Q: The target is an N-acetyltransferase from Bacteroidales: MAEKEYKDSASRDGYIITLYTDNSSKIERLFIQRDTRKELEKIWRENSNGEPIPPTCSNTQYLGKKILDTFCNGERKGVIGDYEITREPNNSISLIRTYGKGNGMQGLRECAAHFGFEIDPKWNNRQIAPNLIKFIHKLDKADKDAKE

The starting binder is a nanobody, with each chain numbered sequentially: QVQLVESGGGLVQAGGSLRLSCAVSGRTSSIDFVGWFRQAPGKEREFVATIDRSGSLILYADSVKGRFTISRDTAKNMVFLQMNSLKIEDTALYYCAVPRRISLRALRDEEGYGYWGQGTQVTVSS

The two are predicted to dock like this:
């Protein structure tokens, strides 16, 4: 697929929102440590057919490894749905979600909720993304102004 | 039009430290990421690190994690690369760059970047 040209973007707290010149959008998230564990637990629940999280998976590193071993053939990098899970050389777990087709609205709603941005319930994702980008830019400007 | 000027390169002994600077000027109002790349003699240019506008999203190449730190001074429109525990393999021409494509994959790929500085040489000796 040919790469689209973007006309605007914002990133904050691991979220990246990209607005393209055709007014479509893309949303991705790099999960931070505490949120990483929570999201790995969700991935386990959704893929394990009701099996509980093993008690040996007491931390994020162990659970991430267990998910890769169980669902990704023991590879150090695996893809499950929209997620990419990487076991880094230092054994930390990197978790990225690229919200795929049909999940873009979910991603924008999750991002909005994270930042306390109120979405007009009548908006579609083409209306949400530009306004959320502007809101995140305002948050970044407020942080910059507070440091002065 | 975006201009990028690197500085701070030089000769340093292995195990030492060096801090690179990138001054960003021109149409900077929409710049959400600044990245560092490096090119060793006879090799392709490779990703080193990138930082977003707020400093909340930072990506590193595996080869530099724990040794290099990227940071940003929003008041001065500057991006920095602190390089510690330098190895002979870190010898390269270091570039800062601004992307033309925004995604987590494109931010690690030189083809995702459209605006480049001229580079600053870092040479690590034994």
């Amino acid at each position: 697929m040919a790469e689209k040209e973007y006309k605007d973007s914002a990133s904050r707290d691991g979220y990246i929102i990209t607005l393209y010149t055709d007014n479509s959008s893309k949303i991705e998230r790099l999960f931070i440590q505490r949120d990483t564990r929570k999201e790995l637990e969700k991935i386990w629940r959704e893929n394990s057919n009701g099996e509980p999280i093993p008690p040996t998976c007491s931390n994020t590193q162990y659970l991430g490894k267990k998910i890769l071993d169980t669902f990704c053939n023991g590879e150090r990098k695996g893809v499950i749905g929209d997620y990419e899970i990487t076991r880094e050389p230092n054994n930390s777990i990197s978790l990225i979600r690229t919200y795929g087709k049909g999940n873009g609205m979910q991603g924008l709603r999750e991002c909005a909720a994270h930042f306390g941005f109120e979405i007009d319930p009548k908006w579609n994702n083409r209306q949400i993304a530009p306004n959320l980008i502007k809101f995140i830019h305002k948050l970044d400007k407020a942080d910059k102004d507070a440091k002065e | 039009q975006v201009q990028l000027v690197e500085s701070g390169g030089g000769l340093v002994q292995a195990g030492g430290s060096l801090r690179l600077s990138c001054a960003v000027s021109g149409r900077t109002s929409s710049i959400d990421f600044v990245g560092w790349f490096r090119q060793a003699p006879g090799k392709e240019r490779e990703f080193v690190a990138t930082i977003d506008r707020s400093g909340s999203l930072i990506l590193y190449a595996d080869s530099v994690k724990g040794r290099f730190t990227i940071s940003r001074d929003t008041a001065k429109n500057m991006v920095f690369l602190q390089m510690n525990s330098l190895k002979i393999e870190d010898t390269a021409l270091y570039y800062c760059a601004v992307p033309r494509r925004i995604s987590l994959r494109a931010l690690r790929d030189e083809e995702g970047y459209g605006y480049w500085g001229q580079g600053t040489q870092v040479t690590v000796s034994s």

A: Every structure and binding outcome here is computed rather than measured.

Q: The binder's Asp32 (CDR1) and Asp52 (CDR2) hydrogen-bond to the target's Ser9 and Ser11 respectively, and Ile102 (CDR3) rests against its Tyr6, Ser9 and Thr18. Do Asp32Asn, Asp52Asn and Ile102Gly together strengthen or weaken the complex?

A: They are predicted to weaken it greatly, leaving no reliable pose. Glycine may empty a useful contact and loosen the loop. The starting design remains the baseline.

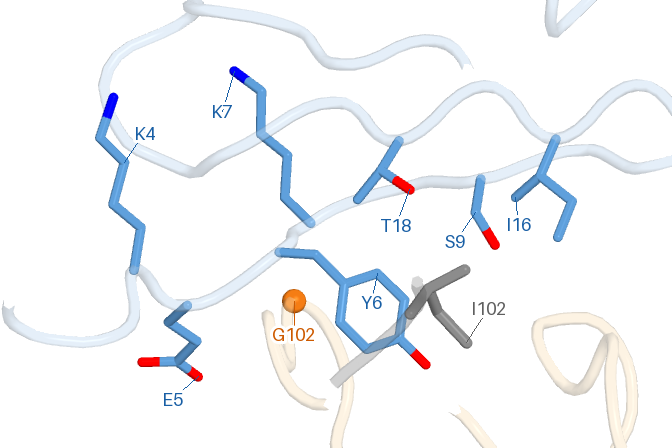
Ile102Gly overlaid on the baseline pose near the target's Tyr6, Ser9 and Thr18, with the old side chain gray, the new orange and the target blue. These views use one predicted model apiece and draw its polar contacts as dashes; the text counts only contacts that most of the models share.

Q: Nearby Arg100 only grazes the target's Tyr6. Does binding get worse or better with Arg100Met and Ile102Thr?

A: Much worse, most likely, with no dependable placement. Threonine keeps isoleucine's branching but adds a hydroxyl, which may suit that spot poorly.

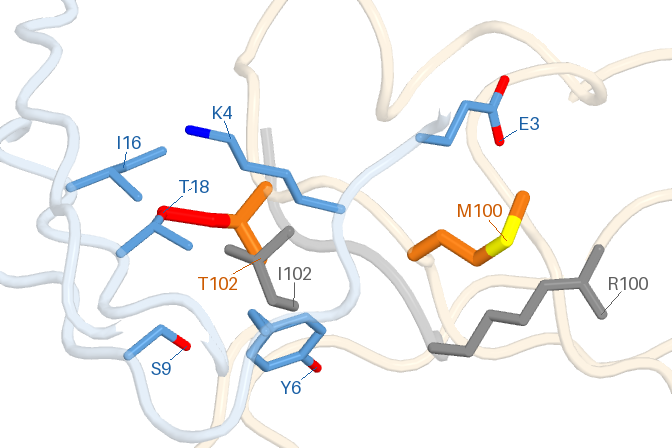
Ile102Thr and Arg100Met near the target's Tyr6, Ser9 and Thr18.

Q: In CDR3, Leu104 lies against the target's Ile16, Glu28 and Ile96, while Arg108 has no steady partner. Do Ile102His, Leu104Tyr and Arg108Phe strengthen binding?

A: No, predicted binding gets far weaker, and the pose is uncertain. Polar groups at two formerly hydrophobic contacts could be responsible.

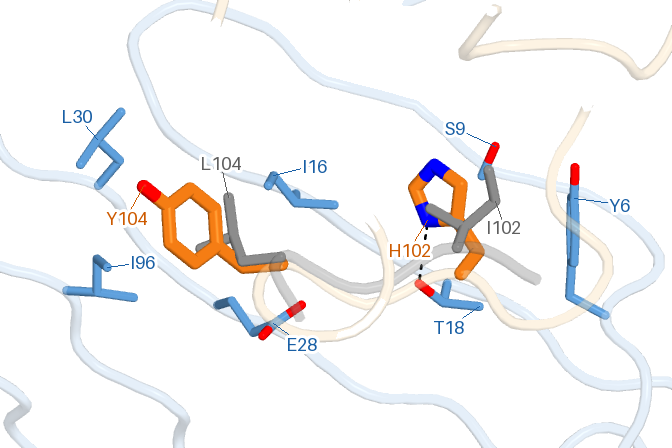
Ile102His and Leu104Tyr near the target's Tyr6, Ile16 and Ile96.

Q: Leu59 in CDR2 brushes the target's Leu30. Is binding impaired by Leu59Ile with Ile102Leu?

A: Yes, impaired in the prediction, with no clear docking. Both edits merely move a branch point, so shape probably matters at one site or both.

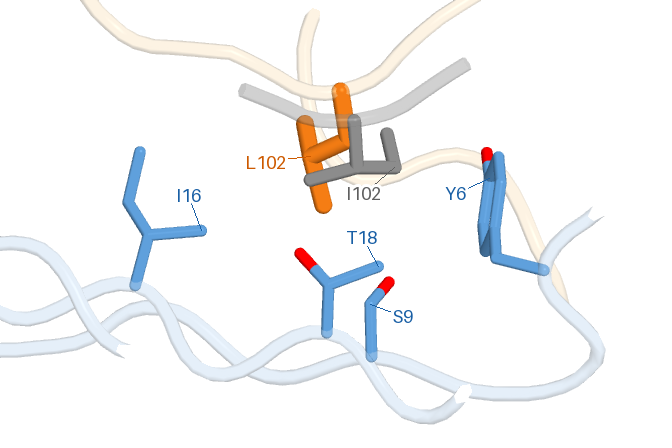
Ile102Leu near the target's Tyr6, Ser9 and Thr18.

Q: In CDR2, Arg53 skims the target's His137 and Asp140, and Leu57 sits against its Gly14 and Ile16. Do you estimate that Arg53Asn, Leu57Phe and Arg108Ile strengthen, weaken or preserve binding?

A: Weaken, by this estimate. Phenylalanine might crowd position 57, but no trustworthy pose emerges to show it.

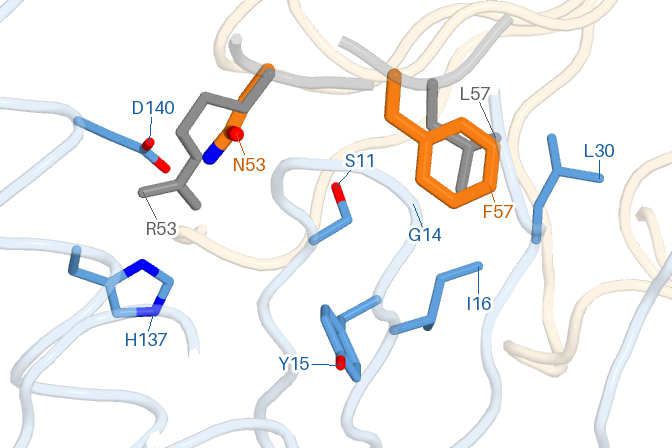
Leu57Phe and Arg53Asn near the target's Gly14, Ile16 and Asp140.

Q: The binder's Asp32 is close to a like charge, the target's Asp8, and Arg101 in CDR3 forms a salt bridge with its Glu3. Is Asp32Asn with Arg101Ile worth pursuing?

A: Not for binding; the prediction is about unchanged, so the baseline stays. Asn32 hydrogen-bonds to the target's Ser9 and Ser11, and Ile101 still touches its Glu3. Relieved repulsion may offset losing the salt bridge and Ile102's backbone bond to the target's Thr18.

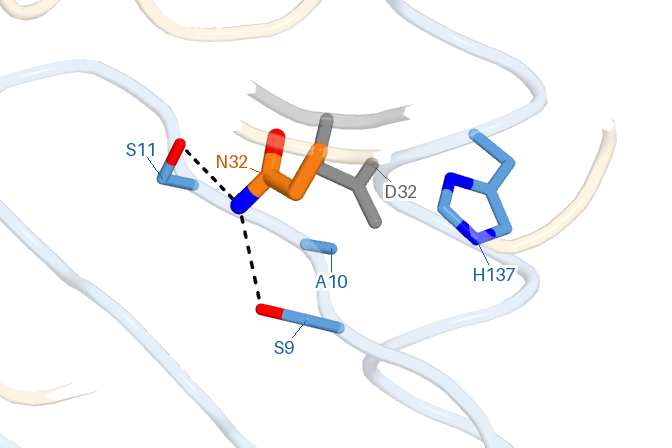
Asp32Asn near the target's Ser9, Ala10 and Ser11.

Q: At those same binder sites facing the target's Ser9, do Asp32Lys and Ile102Leu strengthen or weaken the complex?

A: They weaken it sharply in the model, and no pose is convincing. Lysine might complement the target's Asp8 in charge yet be too long here, and leucine is again a suspect.

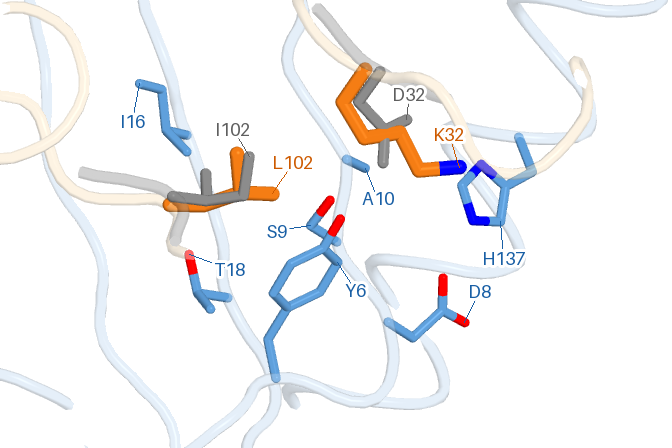
Ile102Leu and Asp32Lys near the target's Tyr6, Asp8 and Ser9.

Q: Is binding worse or better with Asp32Gly and Leu57Gln, at the contacts with the target's Ser9 and Ile16?

A: Far worse, most likely, with the placement unresolved. Removing a hydrogen-bonding side chain and making a hydrophobic one polar could both cost.

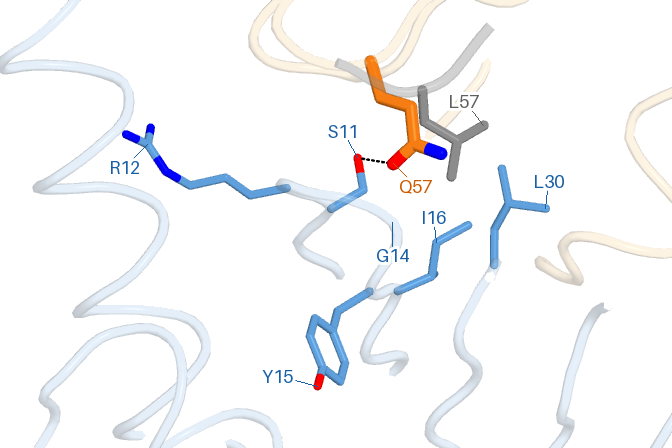
Leu57Gln near the target's Gly14 and Ile16.

Q: Leu107 in CDR3 lightly touches the target's Ile16. Does Leu107Lys strengthen binding when Arg101Val replaces the partner of the target's Glu3?

A: No, modelled binding gets much weaker, without a settled pose. Since an earlier design tolerates losing Arg101, suspicion leans toward lysine's charge beside a hydrophobic surface.

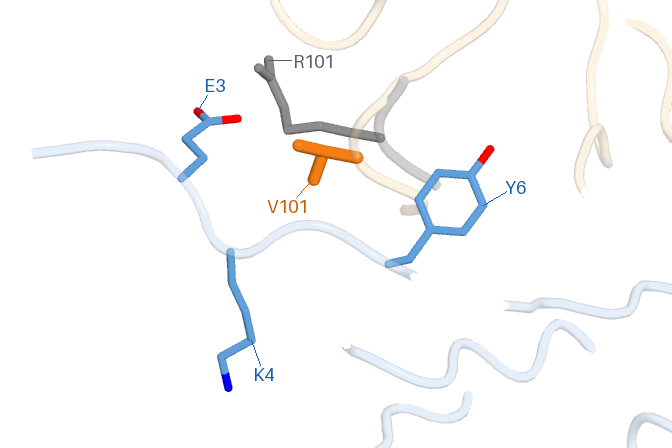
Arg101Val near the target's Glu3, Lys4 and Tyr6.

Q: Ser54 in CDR2 grazes the target's Ser11, Arg12 and Asp140, and Pro99 in CDR3 its Tyr6. Is binding impaired by Ser54Asn, Pro99Leu and Leu104Arg?

A: Yes, severely, as predicted, and the docking is unclear. Arginine may be unwelcome against the target's Ile16 and Ile96, and losing proline could reshape the loop.

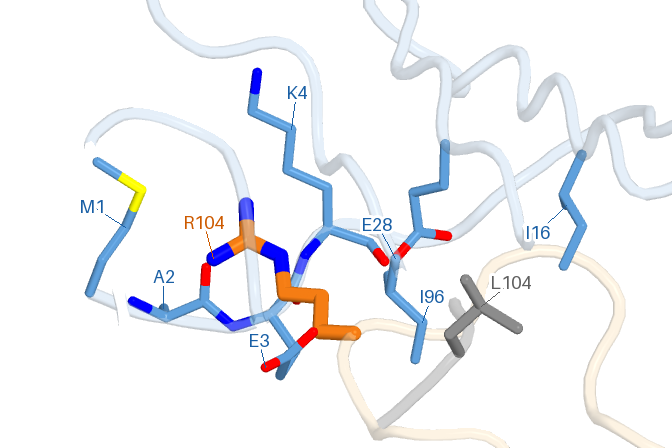
Leu104Arg overlaid on the baseline pose near the target's Ile16, Glu28 and Ile96.

Q: Would Ser54Ala with Leu57Arg, at the contact with the target's Gly14 and Ile16, strengthen, weaken or preserve binding?

A: Weaken it greatly, by this estimate, with no credible pose. Like glutamine, arginine may be a poor substitute for leucine's hydrophobic contact.

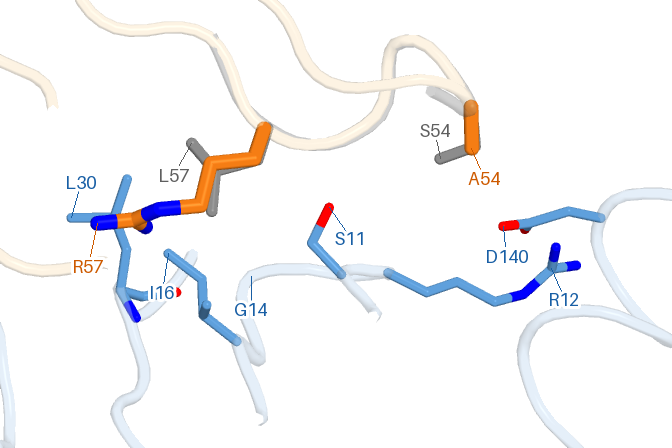
Leu57Arg and Ser54Ala overlaid on the baseline pose near the target's Arg12, Gly14 and Ile16.

Q: Phe33 in CDR1 covers the target's Ser11 and Ile16, and Ser56 in CDR2 hydrogen-bonds to its Asp13 backbone. Is Phe33Leu with Ser56Lys worth pursuing?

A: No, it is expected to bind far worse, with no firm placement. Either the ring or the small hydroxyl may be missed.

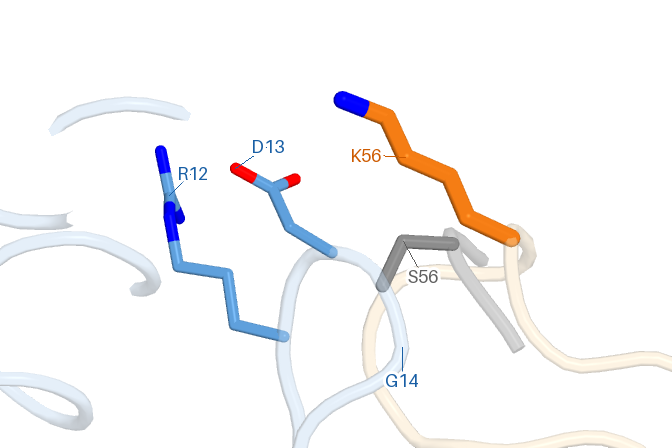
Ser56Lys near the target's Arg12, Asp13 and Gly14.

Q: Ser103 in CDR3 brushes the target's Lys26 and Glu28. Do Asp32Leu, Ser103Pro and Leu104Ala strengthen or weaken the complex?

A: They weaken the predicted complex greatly, leaving its geometry uncertain. Alanine offers little hydrophobic surface, and proline may disturb the backbone bond from position 104 to the target's Glu28.

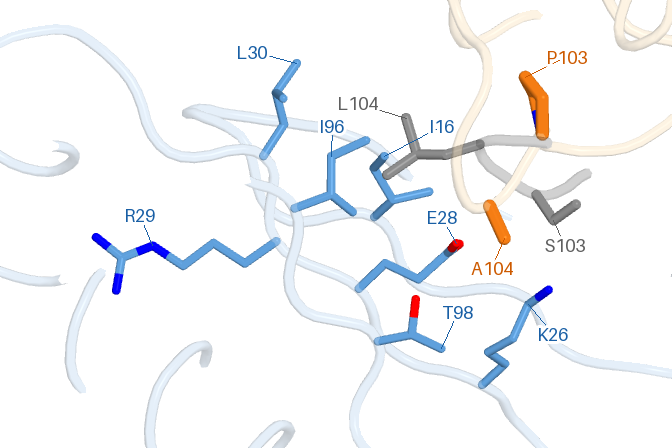
Leu104Ala and Ser103Pro near the target's Ile16, Glu28 and Ile96.

Q: Is binding worse or better with Asp52Asn, Arg101Glu and Leu104Phe, at the contacts with the target's Ser11, Glu3 and Ile96 respectively?

A: Much better, most likely, and this becomes the baseline. Asn52 keeps its hydrogen bond. Glu101 turns to the target's Tyr20 for a hydrogen bond and its Lys26 for a salt bridge. Phe104 retains leucine's contacts and reaches the target's Leu30. Fuller hydrophobic coverage and new polar partners plausibly share the credit.

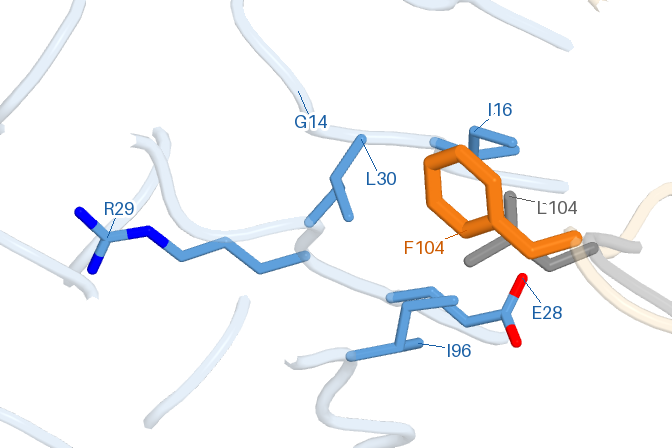
Leu104Phe near the target's Ile16, Leu30 and Ile96.

Q: Ile31 in CDR1 skims the target's Tyr6, and Asn52 bonds to its Ser11. Does Ile31Val with the reversal Asn52Asp strengthen binding?

A: Yes, it strengthens predicted binding, and both edits enter the baseline. Val31 has no steady contact, and Asp52 keeps the same bond. The benefit may be indirect: Asp32 gains a hydrogen bond to the target's Tyr6, and Arg108 a salt bridge with its Glu84.

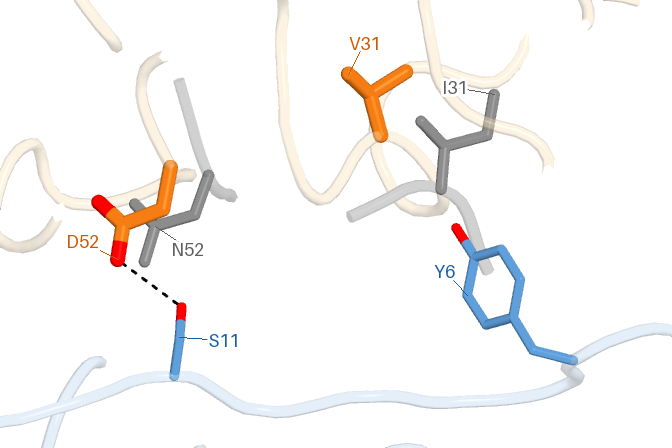
Asn52Asp and Ile31Val near the target's Tyr6 and Ser11.

Q: Phe104 now spans the target's Ile16, Glu28, Arg29, Leu30 and Ile96. Is binding impaired by Ile102Leu, Phe104Ser and Arg108Val?

A: Yes, heavily in the model, with no reliable pose. Serine probably leaves that patch uncovered, while valine cannot form the salt bridge.

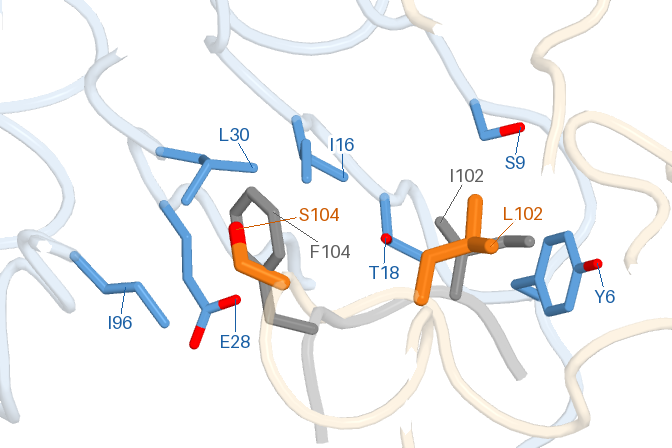
Ile102Leu and Phe104Ser near the target's Tyr6, Ile16 and Ile96.

Q: Asp32 bonds to the target's Tyr6 and Ser9, while Phe33 now just grazes its Ser11 and Ile16. Would Asp32Asn with Phe33Tyr strengthen, weaken or preserve binding?

A: Weaken, by this estimate. Tyr33 hydrogen-bonds to the target's Ser9 and Ser11, and Asn32 to its Ser9 backbone. But bonds to the target's Tyr6 and Thr18 vanish, as does framework Lys65's salt bridge with its Glu88. These losses may outweigh the gains.

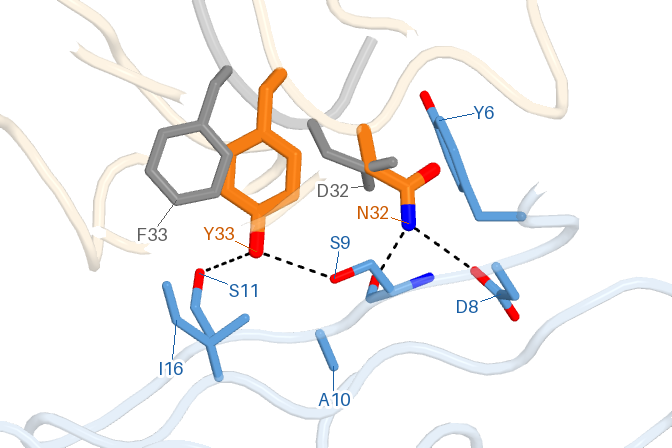
Asp32Asn and Phe33Tyr near the target's Tyr6, Ser9 and Ser11.

Q: Ser54 now lacks a steady partner, and Ile102 still meets the target's Tyr6, Ser9 and Thr18. Is Ser54Thr with Ile102Val worth pursuing?

A: Yes, it is predicted to bind better and becomes the baseline. Thr54 reaches the target's Asp140. Val102 keeps the contacts with its Tyr6 and Ser9 and the backbone bond to its Thr18. Valine, like isoleucine, is hydrophobic and branched next to the backbone, which may explain why it fits.

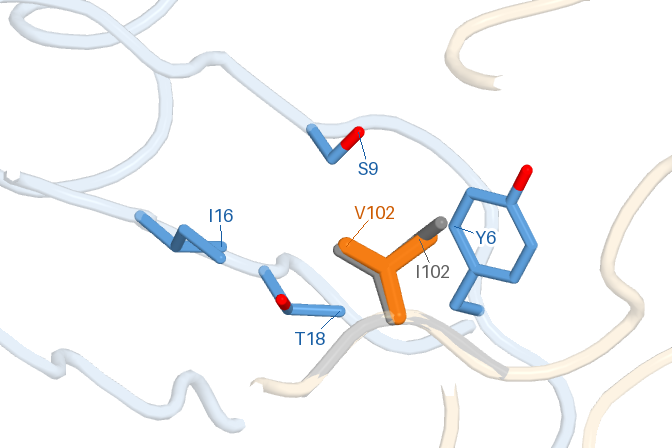
Ile102Val near the target's Tyr6, Ser9 and Thr18.

Q: Which design is best overall?

A: That last one, predicted to bind far better than the start. It carries Ile31Val, Ser54Thr, Arg101Glu, Ile102Val and Leu104Phe: QVQLVESGGGLVQAGGSLRLSCAVSGRTSSVDFVGWFRQAPGKEREFVATIDRTGSLILYADSVKGRFTISRDTAKNMVFLQMNSLKIEDTALYYCAVPREVSFRALRDEEGYGYWGQGTQVTVSS

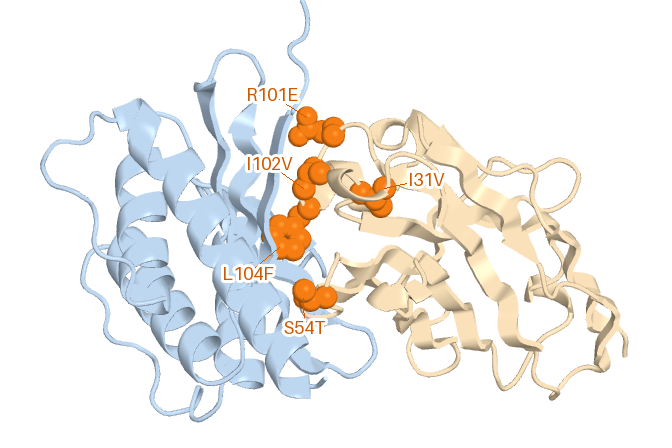
The final complex, with the target pale blue, the binder pale orange and the changed side chains as orange spheres.

Q: What does this target want from a binder?

A: The predictions favor a CDR3 that makes backbone bonds to the target's Thr18 and Glu28 strands. It carries valine or isoleucine at 102, phenylalanine at 104 over the target's Ile16, Leu30 and Ile96, and glutamate at 101 facing its Tyr20. Support comes from the binder's Asp32, Asp52, Thr54, Ser56 and Leu57, with salt bridges from Lys65 and Arg108.

The predictions disfavor glycine, leucine or polar residues at 102, small or polar residues at 104, and replacing Leu57 or Phe33. Because edits always come in groups, each of these single-position preferences is an inference.